# Reading mutations in a minibinder for a Pseudomonas histidine kinase

The target is a Pseudomonas histidine kinase, possibly a single domain of it: MHQPYVLIHQARPSHQILLHQACNALGVFDVRVTDGLTELNACLARRGSADLLILDHSMNDGLTVLEHIERNRSSRALLFVGRASSHRPDLAKEAQRRGLWVLADLPWPLPVLRWQQALQRIQRVTSPTHAR

The starting binder has 85 residues and four helices: QSELEALVAEFVKQVFKNPDSDYAKFLQEYLSKRAARRGKRSPKQKLTQEELQQAFAEIIREDGDEDEAIELVPQLLEFARAFAQ

This is the structural model for those sequences.
Amino acid sequence: MHQPYVLIHQARPSHQILLHQACNALGVFDVRVTDGLTELNACLARRGSADLLILDHSMNDGLTVLEHIERNRSSRALLFVGRASSHRPDLAKEAQRRGLWVLADLPWPLPVLRWQQALQRIQRVTSPTHAR
Amino acid sequence: QSELEALVAEFVKQVFKNPDSDYAKFLQEYLSKRAARRGKRSPKQKLTQEELQQAFAEIIREDGDEDEAIELVPQLLEFARAFAQ
Repeated sequence: MHQPYVLIHQARPSHQILLHQACNALGVFDVRVTDGLTELNACLARRGSADLLILDHSMNDGLTVLEHIERNRSSRALLFVGRASSHRPDLAKEAQRRGLWVLADLPWPLPVLRWQQALQRIQRVTSPTHAR
Repeated sequence: QSELEALVAEFVKQVFKNPDSDYAKFLQEYLSKRAARRGKRSPKQKLTQEELQQAFAEIIREDGDEDEAIELVPQLLEFARAFAQ
């Protein structure tokens, strides 16, 4: 079965570890964890695009990342985890305004059923039956 | 001795029931890399299960206060058990 390519961009190592396991628990194994914006950008440049980019909702340079994704079509879908910054626009709403596909916007601790539904959606979209 | 250490030990035990699984390989590499940064050890050296437990507990404690960290490990265990079937 074709695997969705998933990038995890989270500031905290514990969140990186948890999200990687949460993907593997649903049979998604083509997963890369990134340790900062430089590594994220390098991963996006190297493989062209991701099927899912899991973003830290509190990240400092969130609008810059959204602009890059919008300009370069760097990921098919986005998923935000965590709490939005109170000092800036909600990144998930901003992504939607820019026409990006926001698959989900999830809090910590991770809601198991919503996570499962989100991963199942991206798995179906990346299936050879539905892909060109 | 602590509640965190007991939870981490159970998580590592659960993961390494299948040491050849993709997640076990990821976790070994991830924790070995971070241990190497701290101790100047070779990043290719495999950690024992006890060393993996200690490295993981240290990461969890450093990420936030111990109470928040204690809530994260049960969720890791939930994912390991619920989706292994």

The site centres on the target helix from Pro13 to Ala25, which offers nonpolar Ile17 and Leu18 alongside polar Gln21 and Asn24. Target Arg12 sits at one end, with Phe29 and Val33 on one flank and the Trp108 to Leu110 loop on the other.

Every structure and every effect on binding here is computed, not measured. Each variant is made from the best design so far, the parent, and compared with it. Residues belong to the binder unless assigned to the target.

## Leu27Arg

Is Leu27Arg good or bad for binding?

Result: Very bad, by prediction. Leu27 in helix 2 rests against target Ile17, and with arginine the binder cannot be placed reliably. A charge probably suits this nonpolar contact poorly.

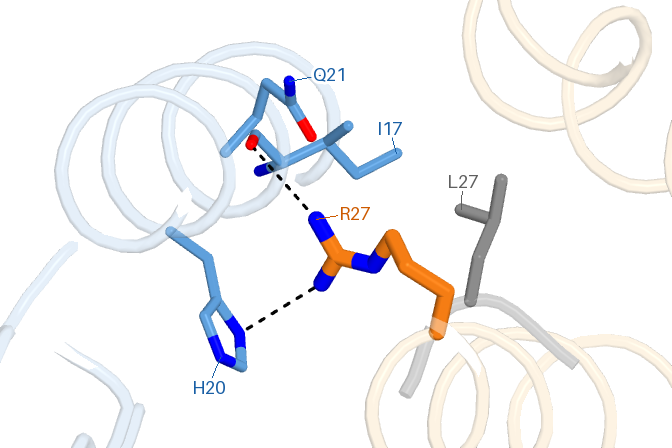
Leu27Arg near target Ile17, His20 and Gln21, with the old side chain gray, the new one orange and target residues blue. Only one of the repeated predictions is pictured each time, with dashes for its possible hydrogen bonds; some don't hold up in repeat predictions, and the text doesn't count them.

## Gln75Asn

What should we expect of Gln75Asn?

Result: Binding likely comparable to the parent, which stays. In helix 4, both amides touch target Leu18, Pro109 and Leu110 and hydrogen-bond to the Leu110 backbone. The shorter one apparently does the same job.

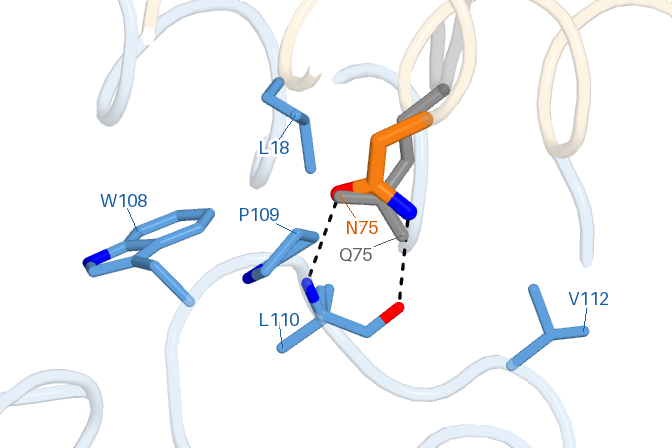
Gln75Asn beside target Leu18, Pro109 and Leu110.

## Phe83His

Does Phe83His bind more tightly or more loosely than the parent?

Result: Far more loosely, as modelled. Phe83, near the end of helix 4, lies against target Ala25; the histidine variant has no dependable binding position. That contact alone does not explain so large a loss.

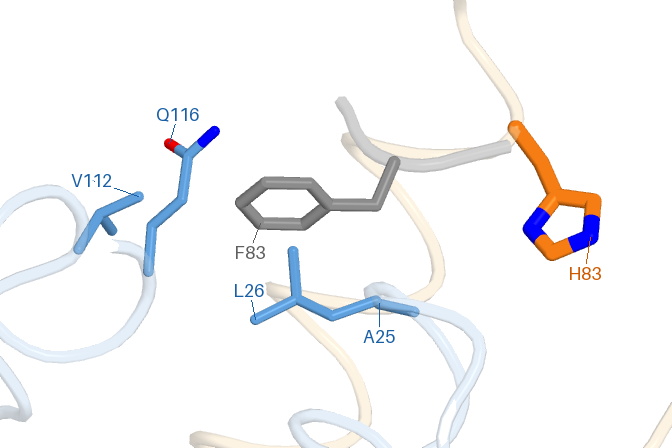
Phe83His laid onto the parent's pose, near target Ala25, Leu26, Val112 and Gln116.

## Gln75Phe

Does Gln75Phe help or hurt?

Result: It is predicted to hurt greatly. The binder's placement becomes uncertain. A phenyl ring cannot make glutamine's hydrogen bond to the target Leu110 backbone, which asparagine keeps, so the missing amide or the added bulk may be responsible.

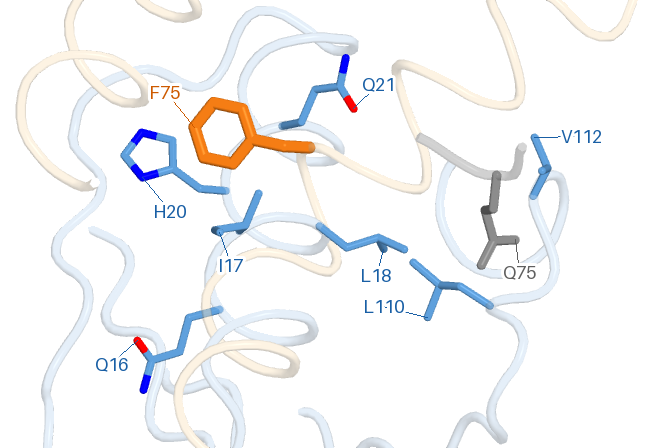
Gln75Phe laid onto the parent's pose, with target Leu18, Gln21 and Leu110.

## Asp22Ser and Asp63Glu

How should Asp22Ser with Asp63Glu compare with the parent?

Result: Predicted binding improves, and this variant becomes the parent. Position 22 in helix 2 touches target Phe29 either way. In helix 3, Glu63 keeps the hydrogen bonds to target Ser14 and meets target Arg12 with a salt bridge in place of a backbone hydrogen bond. Elsewhere, Arg34 loses its salt bridge to target Asp35. Glutamate's longer reach is a plausible benefit, but neither mutation is tested alone.

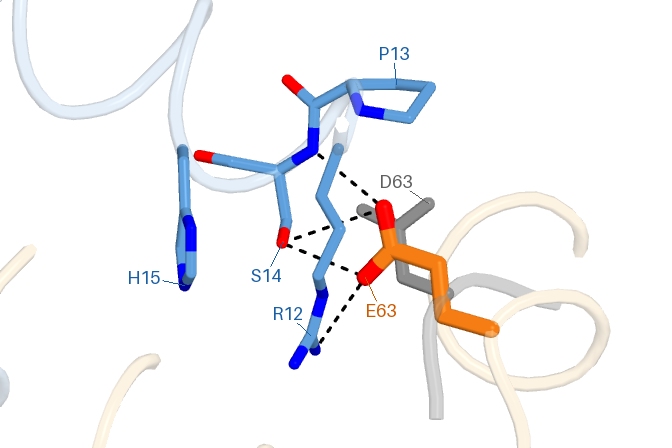
Asp63Glu among target Arg12, Pro13, Ser14 and His15.

## Phe56Trp

Is Phe56Trp a tighter or a looser binder?

Result: Much looser, by computation. Both rings reach target Ile17 from helix 3, so the contacts offer no explanation. The larger indole may crowd its surroundings.

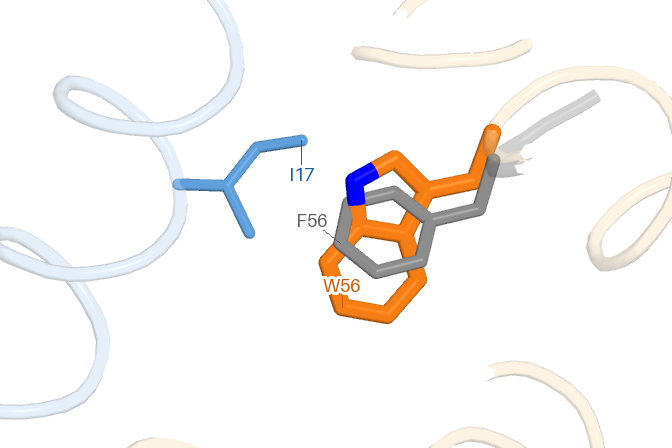
Phe56Trp beside target Ile17.

## Phe11Leu and Leu76Asn

Are Phe11Leu and Leu76Asn together good or bad for binding?

Result: Neither, in the prediction, so the parent stays. Position 11 in helix 1 lets go of target Gln21, and position 76 in helix 4 loses target Ile17 but keeps Leu18. New hydrogen bonds from Ser22 and the Tyr23 backbone to target Asn24 may compensate.

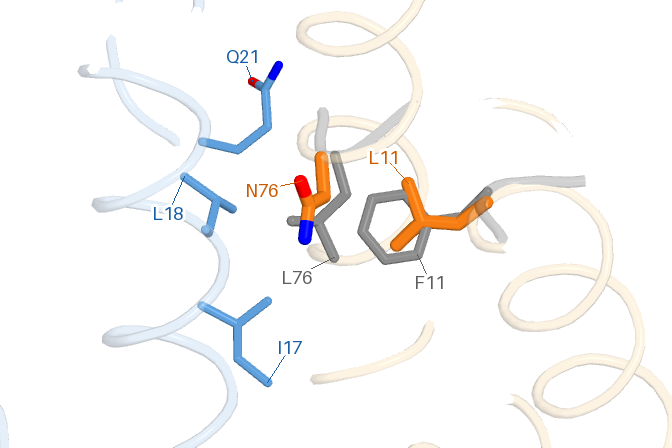
Leu76Asn and Phe11Leu with target Ile17, Leu18 and Gln21.

## Arg34Val and Ile60His

What is the outlook for Arg34Val with Ile60His?

Result: Expected binding is severely impaired. Arg34 in helix 2 and Ile60 in helix 3 only graze target Pro13 and Ser14, respectively. Val34 makes no lasting contact, His60 meets target Ile17, and the binder shifts, separating Phe11 from target Gln21 and Phe26 from target His20. Either mutation could be responsible.

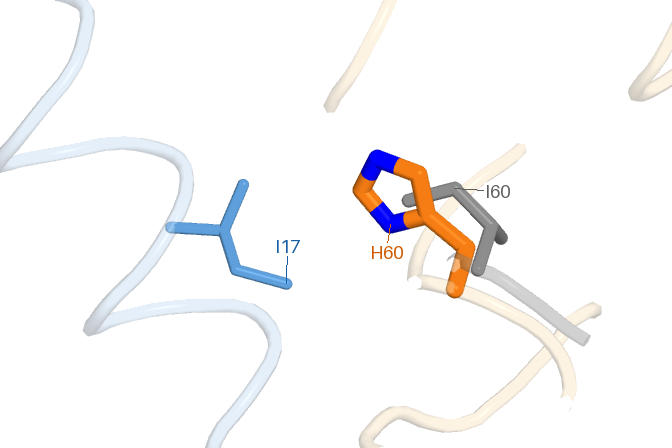
Ile60His near target Ile17, with the parent laid onto the new pose.

## Glu63Arg and Glu68Phe

Do Glu63Arg and Glu68Phe tighten or loosen binding?

Result: They are predicted to loosen it greatly. Both glutamates form salt bridges with target Arg12, and neither replacement can. In a shifted pose, Arg63 turns to target Gln16 and Ile17, while Phe68 in helix 4 lies against target Arg12, Ser14 and His15. Such packing seems a poor substitute for paired charges.

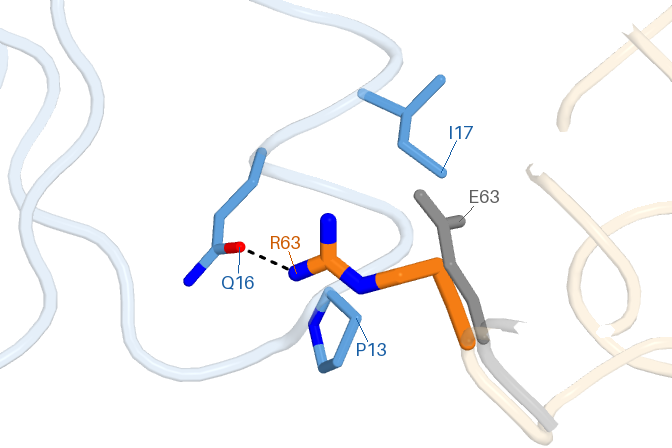
Glu63Arg near target Pro13, Gln16 and Ile17, with the parent laid onto the new pose.

## Ser22Ile and Glu63Tyr

Good or bad for binding: Ser22Ile with Glu63Tyr?

Result: Very bad, as computed. Ile22 still touches target Phe29, but Tyr63 leaves target Arg12 and Ser14 for Pro13 and Ile17, and the binder moves. Losing glutamate's polar network is a plausible cause, though isoleucine may contribute.

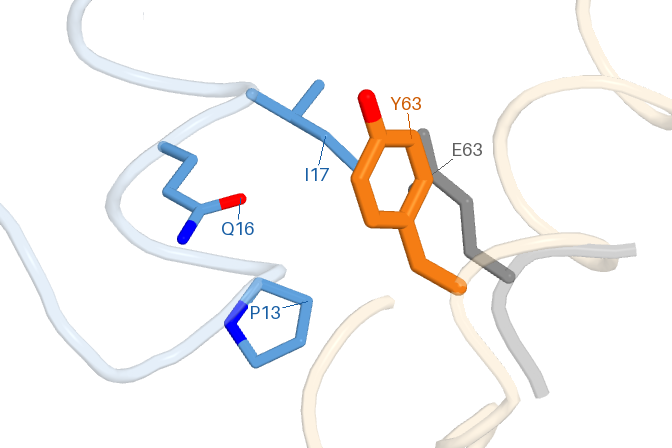
Glu63Tyr near target Pro13, Gln16 and Ile17, with the parent overlaid on the new pose.

## Glu63Trp and Leu72Trp

What should Glu63Trp with Leu72Trp do?

Result: Modelled binding falls far below the parent's. Trp63 likewise trades the polar network for target Pro13 and Ile17. In helix 4, position 72 keeps target Ser14 and Leu18 but loses Trp108, and the pose changes. Lost charge and added bulk cannot be separated here.

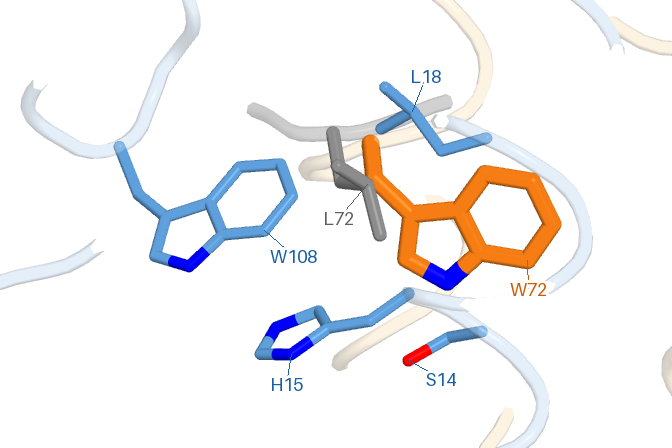
Leu72Trp with target Ser14, His15, Leu18 and Trp108.

## Phe11Ala

Does Phe11Ala hold the target more tightly or more loosely?

Result: Far more loosely, by prediction. Alanine loses the contact with target Gln21, and Glu68 loses its hydrogen bond to target His15. Yet Leu11, alongside Asn76, also gives up target Gln21 without an overall cost. Perhaps bulk at position 11 matters chiefly for supporting the binder's own helices.

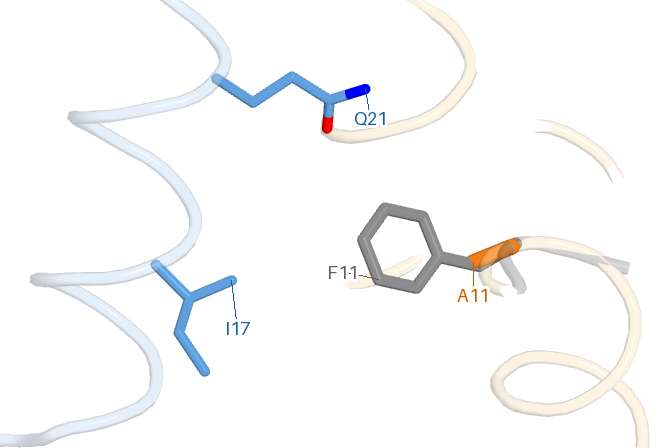
Phe11Ala near target Ile17 and Gln21.

## Glu63His and Gln75Leu

Do Glu63His and Gln75Leu help or harm binding?

Result: The predicted harm is large. No trustworthy arrangement emerges, so the new contacts are unknown. The pair removes both a carboxylate that engages target Arg12 and Ser14 and the amide that bonds to target Leu110; either loss could matter.

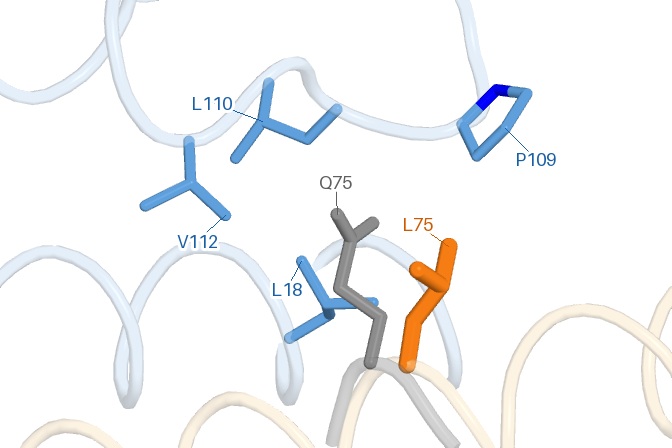
Gln75Leu with target Leu18, Pro109, Leu110 and Val112.

## Ser22Gly

How is Ser22Gly expected to fare?

Result: Binding is likely impaired relative to the parent. Serine rests against target Phe29, whereas glycine only brushes target Asn24. Besides losing that contact, glycine's flexibility may unsettle the start of helix 2.

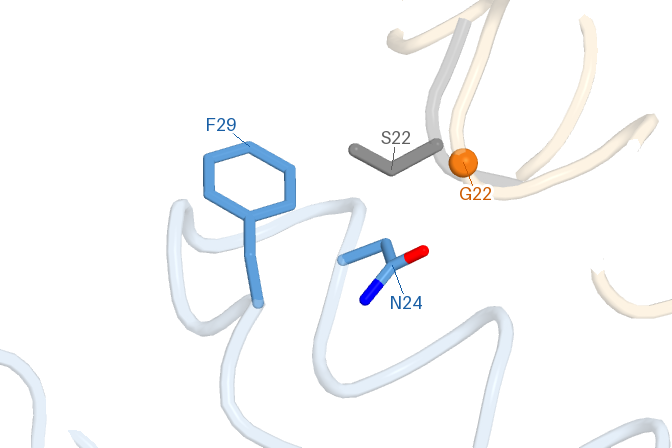
Ser22Gly near target Asn24 and Phe29.

## Tyr23Ser

Is Tyr23Ser tighter or looser than the parent?

Result: Tighter, as predicted, and it becomes the parent. Tyr23 in helix 2 lies across target His20, Gln21 and Asn24 and hydrogen-bonds to the Ile17 backbone. Serine instead hydrogen-bonds to target Gln21 and Asn24, and both its backbone and neighbouring Ser22 also bond to that asparagine. A small hydroxyl side chain seems to match these amides better than a large ring does.

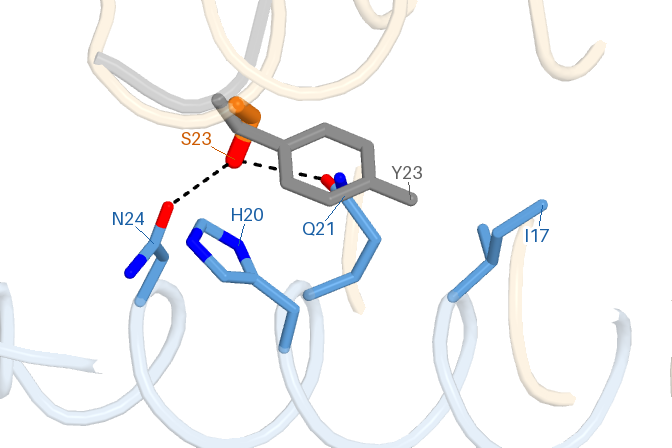
Tyr23Ser with target Ile17, His20, Gln21 and Asn24.

## Ser2Thr and Phe56Leu

Is Ser2Thr with Phe56Leu good or bad?

Result: Neither, for computed binding, and the parent stays. Position 2 in helix 1 has no stable target contact either way. Phe56 touches target Ser14 and Ile17, while leucine just reaches Ile17. Position 56 appears to tolerate shrinking to leucine better than growing to tryptophan.

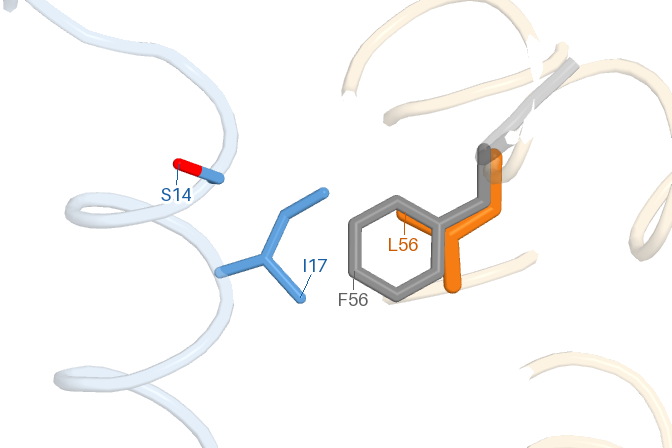
Phe56Leu near target Ser14 and Ile17.

## Phe83Asp

What should we expect from Phe83Asp?

Result: Likely improved binding, and this variant becomes the parent. Phe83 by now touches target Asn24, Ala25 and Phe29; aspartate keeps only Asn24. Meanwhile Phe79 gains contact with target Leu18 and Gln21, and Tyr30 with target Gln16. The small acid may let helix 4 settle better, though the contacts do not explain why histidine fares so differently in the starting design.

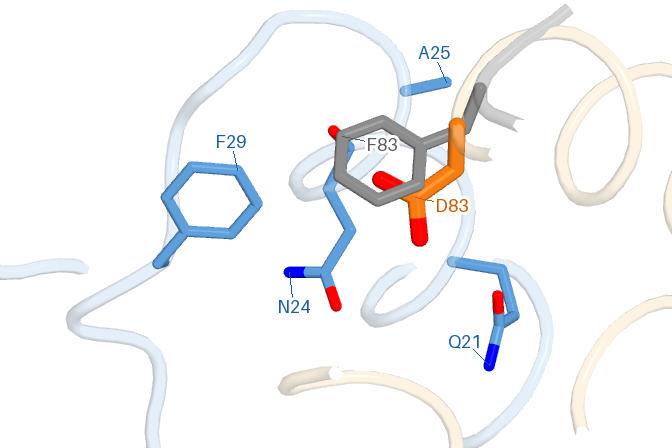
Phe83Asp with target Gln21, Asn24, Ala25 and Phe29.

## Arg34Trp and Ala82Met

Do Arg34Trp and Ala82Met make a tighter or a looser binder?

Result: Neither; predicted affinity about matches the parent, which stays. Trp34 gives up a faint contact with target Pro13. Met82 in helix 4 skims target Ala25, as alanine does, plus Leu26 and Gln116. Even a new salt bridge from Asp65 to target Arg12 brings no clear net gain.

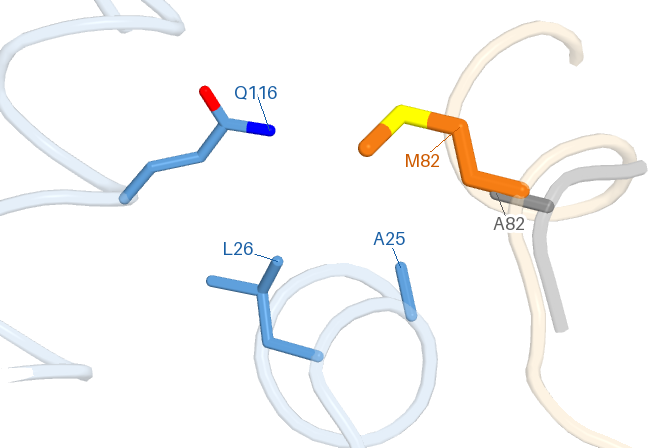
Ala82Met near target Ala25, Leu26 and Gln116.

## Gln1Met and Gln85Ser

Are Gln1Met and Gln85Ser good or bad for binding?

Result: Neither, as modelled, so the parent is kept. These are the binder's two ends, and neither engages the target steadily before or after.

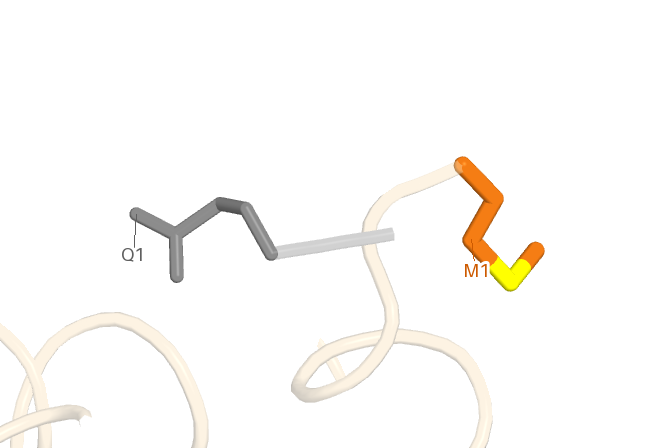
Gln1Met with the parent laid onto the new pose and no target residue close enough to draw.

## The best design

The best design carries Asp22Ser, Tyr23Ser, Asp63Glu and Phe83Asp. Its interface is modelled with confidence, and it is predicted to bind far better than the start.

Its sequence is: QSELEALVAEFVKQVFKNPDSSSAKFLQEYLSKRAARRGKRSPKQKLTQEELQQAFAEIIREEGDEDEAIELVPQLLEFARADAQ

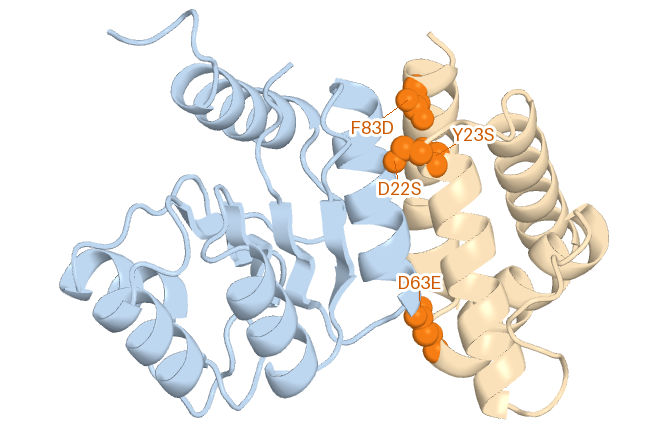
The final complex, with the target pale blue, the binder pale orange and side chains that differ from the start as orange spheres.

## What does this target want from a binder?

The predictions favor a nonpolar centre. Phe11, Phe26, Leu27, Tyr30 and Phe56 surround target Ile17, while Leu72, Leu76 and Phe79 cover target Leu18. Leucine at 11 or 56 and asparagine at 76 are tolerated in paired mutations, but alanine at 11, arginine at 27 and tryptophan at 56 are strongly disfavored.

Around that centre, they favor matched polar groups: Glu63 and Glu68 for target Arg12, Ser14 and His15; Ser22 and Ser23 for the patch around target Gln21 and Asn24; and an amide at 75 for the target Leu110 backbone. Position 83 does best with aspartate, beside target Asn24.

They argue against glycine at 22, phenylalanine at 75, histidine at 83, and Arg34Val combined with Ile60His. Every variant that replaces Glu63 with a basic or aromatic residue also fares far worse, although each carries a second mutation, so keeping an acid facing target Arg12 is the safer predicted choice.